# Binding the PARP12 catalytic domain

How can a small helical protein cover exposed leucines and phenylalanines while also satisfying the polar groups beside them? That is the problem posed by this site on the catalytic domain of human PARP12, a mono-ADP-ribosyltransferase.

Target sequence: IPDYWDSSALPDPGFQKITLSSSSEEYQKVWNLFNRTLPFYFVQKIERVQNLALWEVYQWQKGQMQKQNGGKAVDERQLFHGTSAIFVDAICQQNFDWRVCGVHGTSYGKGSYFARDAAYSHHYSKSDTQTHTMFLARVLVGEFVRGNASFVRPPAKEGWSNAFYDSCVNSVSDPSIFVIFEKHQVYPEYVIQYTTSSKPSVTPSILLALGSLFS

Starting minibinder, 69 residues in three helices: SIKAQLDIVNQVLDVAKDDDFGFSPKLRKEMIDFLNKLKKRIKSGSDINKMKKDFKKLKKSMEDWGASQ

All structures and outcomes here are computed predictions, untested by experiment. Each trial mutates the working design, meaning the best binder so far, and is compared with it.

## The hydrophobic face and its rim

What does F55H+W65N do? In helix 3, Phe55 lies against target Leu207, Leu210, Gly211 and Phe214, while Trp65 grazes target Thr203. The modelled interaction gets weaker. His55 keeps only Phe214 and Asn65 has no lasting contact, suggesting that smaller, more polar residues cover this greasy surface poorly.

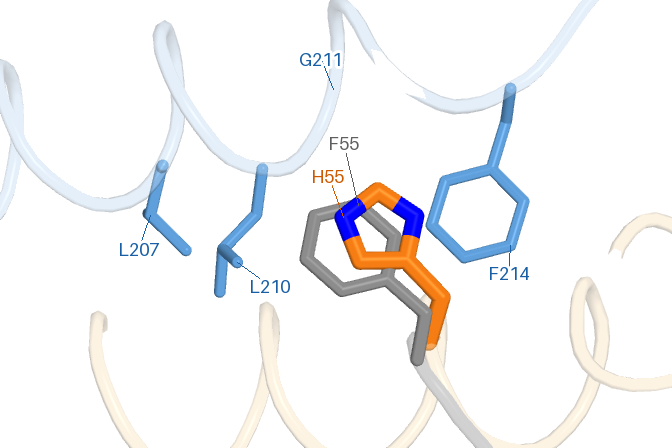
F55H, with the old side chain gray, the new one orange, and target Leu207, Leu210, Gly211 and Phe214 blue. These views use one predicted model apiece and draw its polar contacts as dashes; the text counts only contacts that most of the models share.

How does D14T+F21V+E63I fare? The binder's loop residue Phe21 meets target Tyr41, Thr196 and Val202; Asp14 skims target Tyr41, and Glu63 touches target Leu207. Computed binding goes down slightly. Thr14 stays marginal and Ile63 keeps Leu207, but Val21 holds only Tyr41, so the lost ring may be responsible.

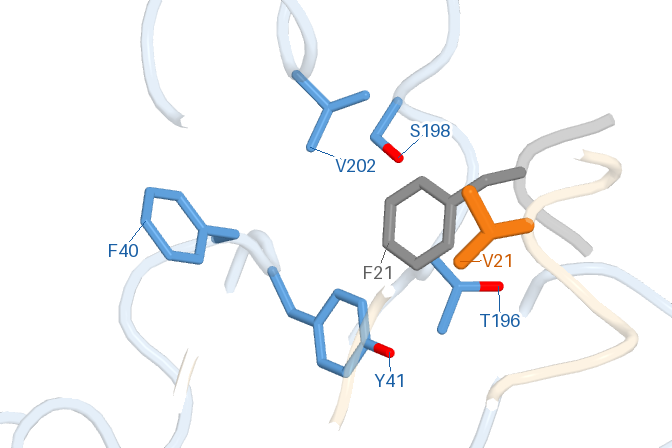
F21V beside target Tyr41, Thr196 and Val202.

What follows from Q11A+N49Q? Gln11 rests on target Pro39 and Phe40 and hydrogen-bonds to the target's Arg36 backbone; Asn49 bonds to target Ser215. This design is expected to be a stronger binder, and both mutations are kept. Ala11 retains Pro39 and Phe40, while Gln49 bonds to the backbone of target Leu213 and Ser215 and touches Phe214. Glutamine's extra reach may help.

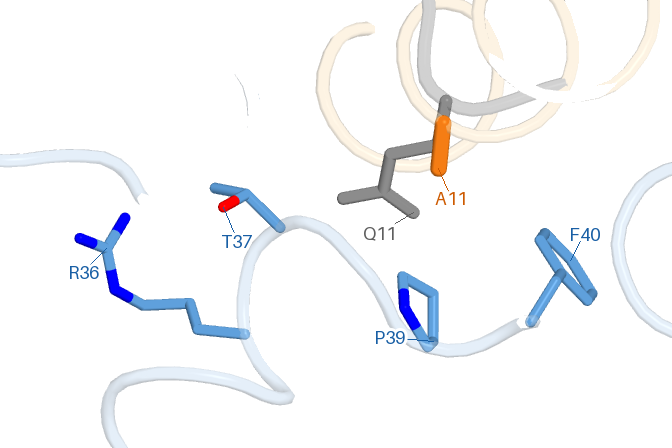
Q11A near target Arg36, Pro39 and Phe40.

What about V15I+Q49K? Val15, in helix 1, contacts target Phe40, Tyr41 and Ile206, and Gln49 makes those backbone bonds. By the model, binding becomes less likely. Ile15 loses Ile206 and Lys49 has no stable partner; either loss could matter.

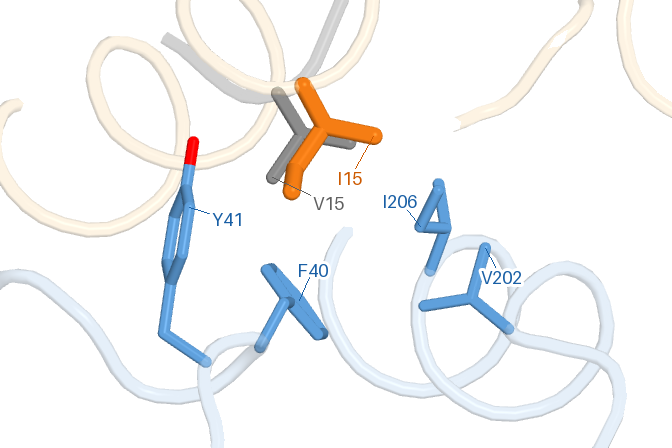
V15I among target Phe40, Tyr41 and Ile206.

## The binder's loop and flanking helices

Does D20S+Q49V+K59S change things? Asp20, in the loop, touches target Gln130 and Thr196, Gln49 holds the target backbone, and Lys59 leans on target Leu207. Computed binding goes down. Ser20 bonds to Thr196 and Ser59 keeps Leu207, but Val49 disengages, plausibly because its side chain cannot hydrogen-bond.

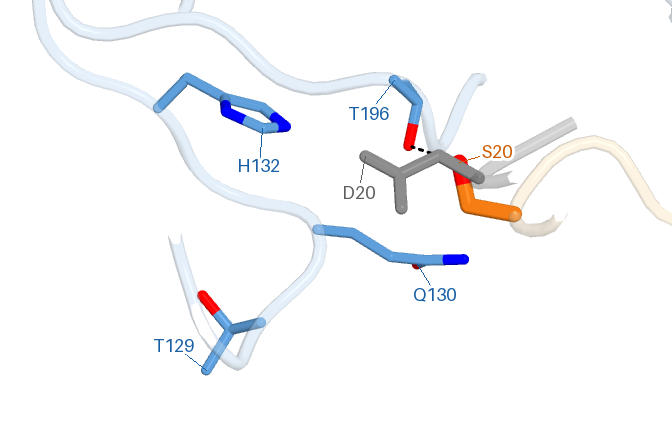
D20S with target Gln130, His132 and Thr196.

And D20E+K59E, starting from those same Asp20 and Lys59 contacts? The modelled interaction gets stronger, and the pair joins the working design. Glu59 still touches target Leu207, while Glu20 hydrogen-bonds to target His132 and Thr196. One more methylene probably lets the carboxylate reach both, though neither mutation is tried alone.

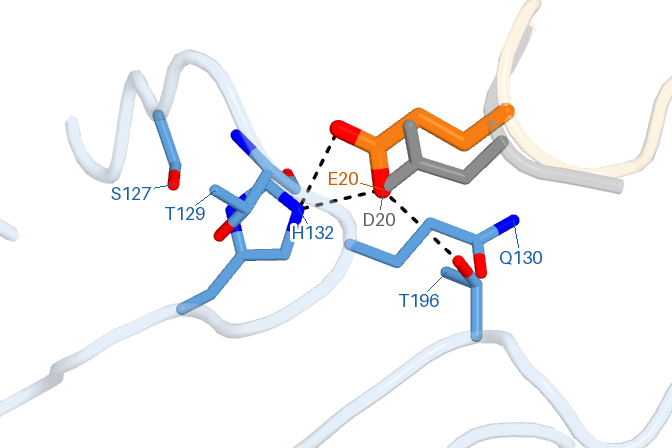
D20E with target Gln130, His132 and Thr196.

What happens with V15A+E20D+D64K? Val15 sits against target Phe40 and Ile206, Glu20 bridges target His132 and Thr196, and Asp64 is off the interface. The result is expected to be a much weaker binder. Ala15 hardly reaches its partners, Asp20 loses the Thr196 bond, and Lys64 stays unengaged. Shortening two contact residues is the likely cost.

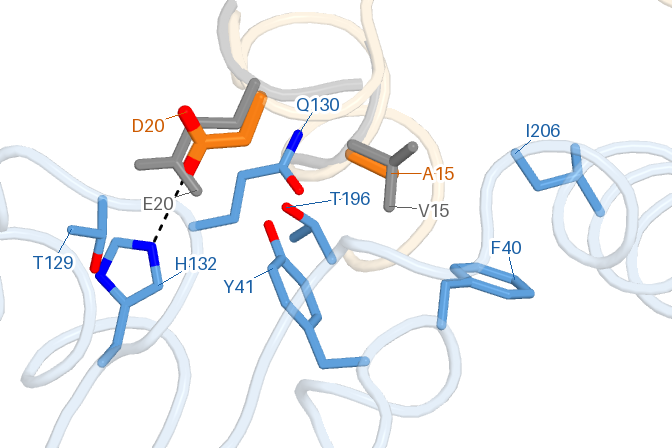
V15A+E20D with target Phe40, His132, Thr196 and Ile206.

Does E63N+Q69N matter? Glu63 touches target Leu207, while the binder's terminal Gln69 has no regular partner. Computed binding is essentially unchanged, and the pair is not kept. Asn63 only brushes Leu207, suggesting that this contact contributes little.

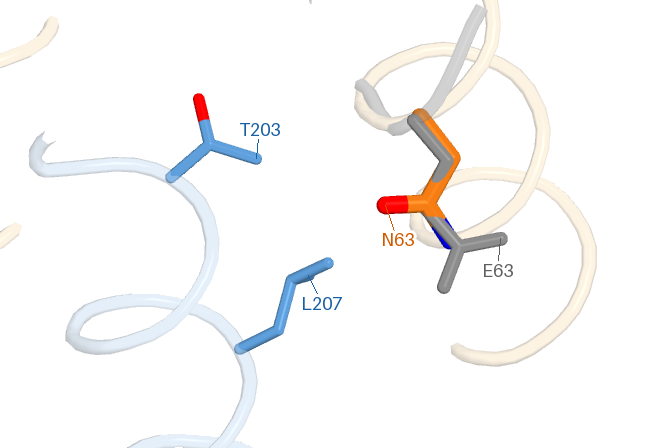
E63N near target Thr203 and Leu207.

How does V15A+E20D+S24T compare? Val15 and Glu20 begin with the contacts just described, and the loop's Ser24 has none. The modelled interaction is far weaker. Ala15 again falls short, Thr24 stays clear of the target, and Asp20 bonds to target Thr196 only through backbone. The recurrence implicates the shared pair without separating its members.

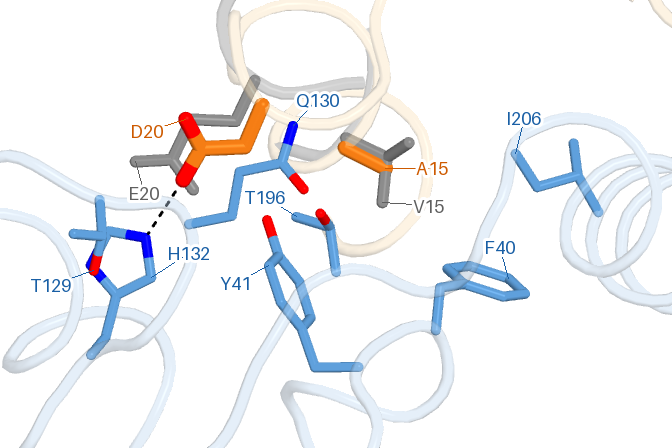
V15A+E20D beside target Phe40, Gln130, Thr196 and Ile206.

## Along helices 1 and 3

What comes of I8F+A11V+M62K? Ile8 contacts target Ala209 and Leu213, Ala11 meets target Pro39 and Phe40, and Met62 spans target Thr203, Ile206 and Leu207. Computed binding drops sharply. Phe8 and Val11 gain contacts, but Lys62 merely grazes Leu207. Placing a charge on a hydrophobic patch may be costly, as may crowding helix 1.

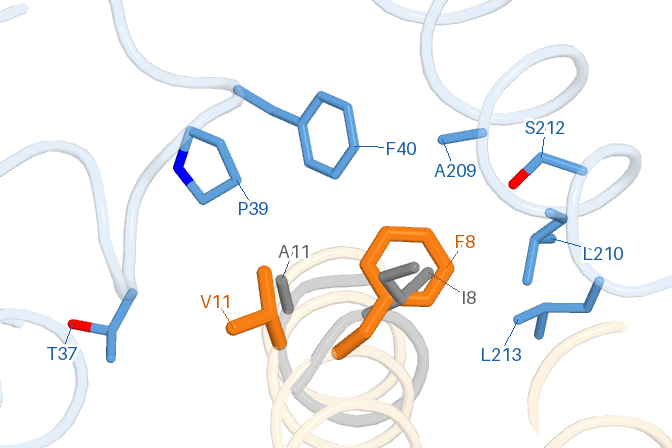
I8F+A11V against target Pro39, Phe40, Ala209 and Leu213.

What is the effect of K53P+E63N+G66S? Of these helix 3 residues, only Glu63 steadily touches the target, at Leu207. The model makes binding slightly more likely, and all three carry forward. Ser66 now meets target Thr203, a possible source of the gain, while Asn63 loosens from Leu207. Pro53 makes no contact, and proline usually strains helices, so its role is unexplained.

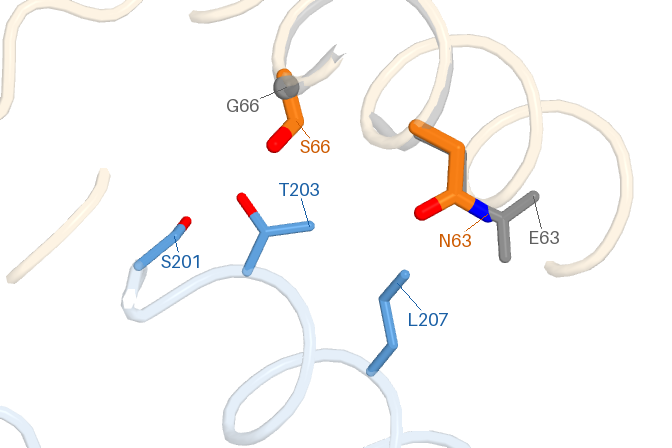
E63N+G66S near target Thr203 and Leu207.

Where does D14V+D19E+K26A lead? Asp14 skims target Thr37, Tyr41 and Ala119; the binder's Asp19 and Lys26 lie outside the interface. Computed binding goes up, making this the working design. Val14 settles against Tyr41 and binder Val15 regains target Ile206, while Glu19 and Ala26 remain unengaged. A nonpolar side chain probably suits the tyrosine ring better than a carboxylate.

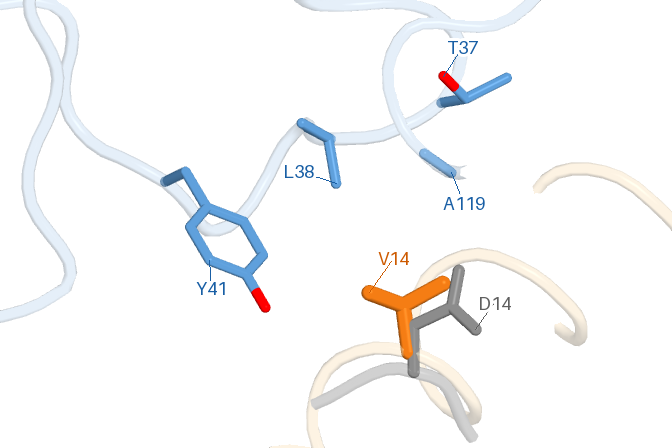
D14V beside target Thr37, Tyr41 and Ala119.

What does A11P+V12A bring? Ala11 rests on target Pro39 and Phe40, and Val12 on target Phe40, Ile206 and Leu210. The modelled interaction holds about level, so the working design stays. Pro11 adds target Thr37 while Ala12 nearly loses contact; the effects may offset each other.

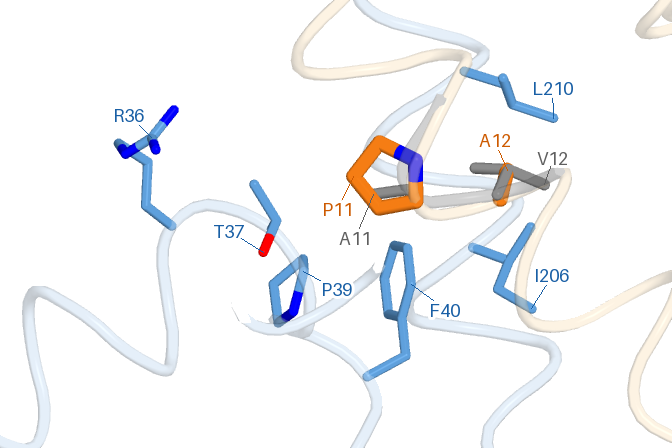
A11P+V12A with target Thr37, Phe40, Ile206 and Leu210.

## Around the target's histidines

How does the design respond to D18Y+F34M? Asp18, in the loop, hydrogen-bonds to target Tyr41 and His122, and Phe34, in helix 2, touches target Phe214. It becomes much less likely to bind, by the model. Tyr18 trades both bonds for one to target His123, and Met34 leaves Phe214. Either disruption could explain the drop.

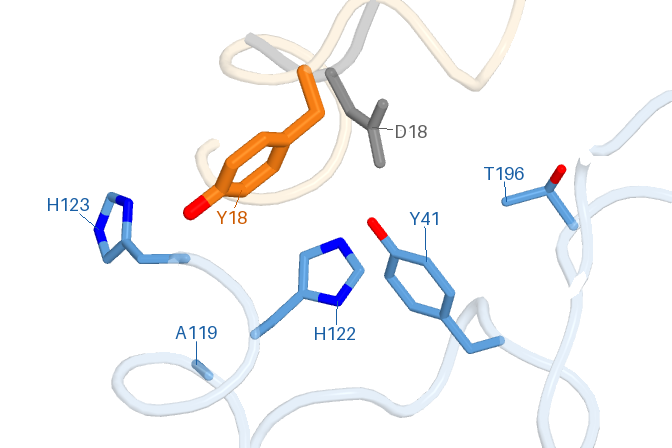
D18Y near target Tyr41, His122 and His123.

What if the mutations are I8F+E20T? Ile8 lies on target Ala209 and Leu213, and Glu20 bonds to target His132 and Thr196. A far weaker binder is expected. Thr20 loses both bonds, probably for lack of reach, and Phe8 shifts from Leu213 toward target Phe40 and Leu210. Both trials containing Phe8 fare badly, though neither isolates it.

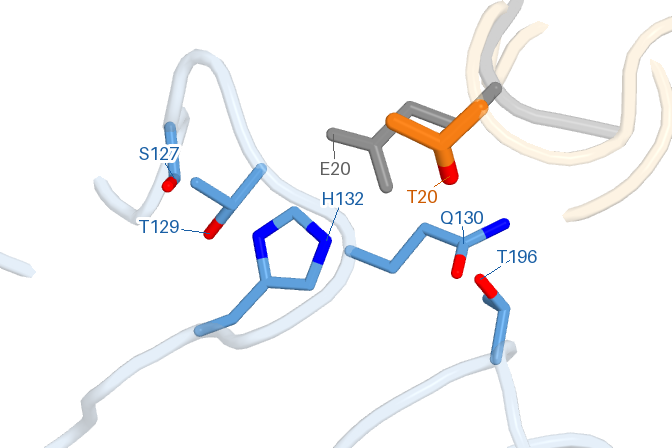
E20T with target Gln130, His132 and Thr196.

## The whole interface

The best design carries Q11A+D14V+D19E+D20E+K26A+N49Q+K53P+K59E+E63N+G66S. Its interface is confidently predicted, and its computed binding is far stronger than the starting design's.

Final sequence: SIKAQLDIVNAVLVVAKDEEFGFSPALRKEMIDFLNKLKKRIKSGSDIQKMKPDFKKLEKSMNDWSASQ

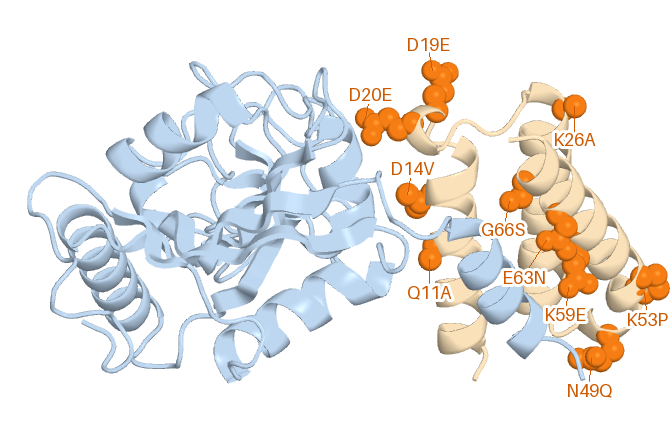
The final complex, with the target pale blue, the binder pale orange and mutated side chains as orange spheres.

The predictions favor a hydrophobic face with polar anchors at its edges, although grouped mutations leave individual roles inferred. On the binder, they favor Phe55 and Met62 over the target helix bearing Leu207, Phe34 against target Phe214, and Phe21 and Val14 against target Tyr41. Moderate aliphatic side chains appear to suit binder positions 8 and 15.

The favored anchors are Asp18 for target Tyr41 and His122, Glu20 for target His132 and Thr196, and Gln49 for the target backbone around Phe214. The model disfavors shortening binder positions 15 and 20 together, putting polar residues at 55 or 62, and giving up those hydrogen bonds. Extra contacts from bulkier residues do not by themselves mean stronger predicted binding.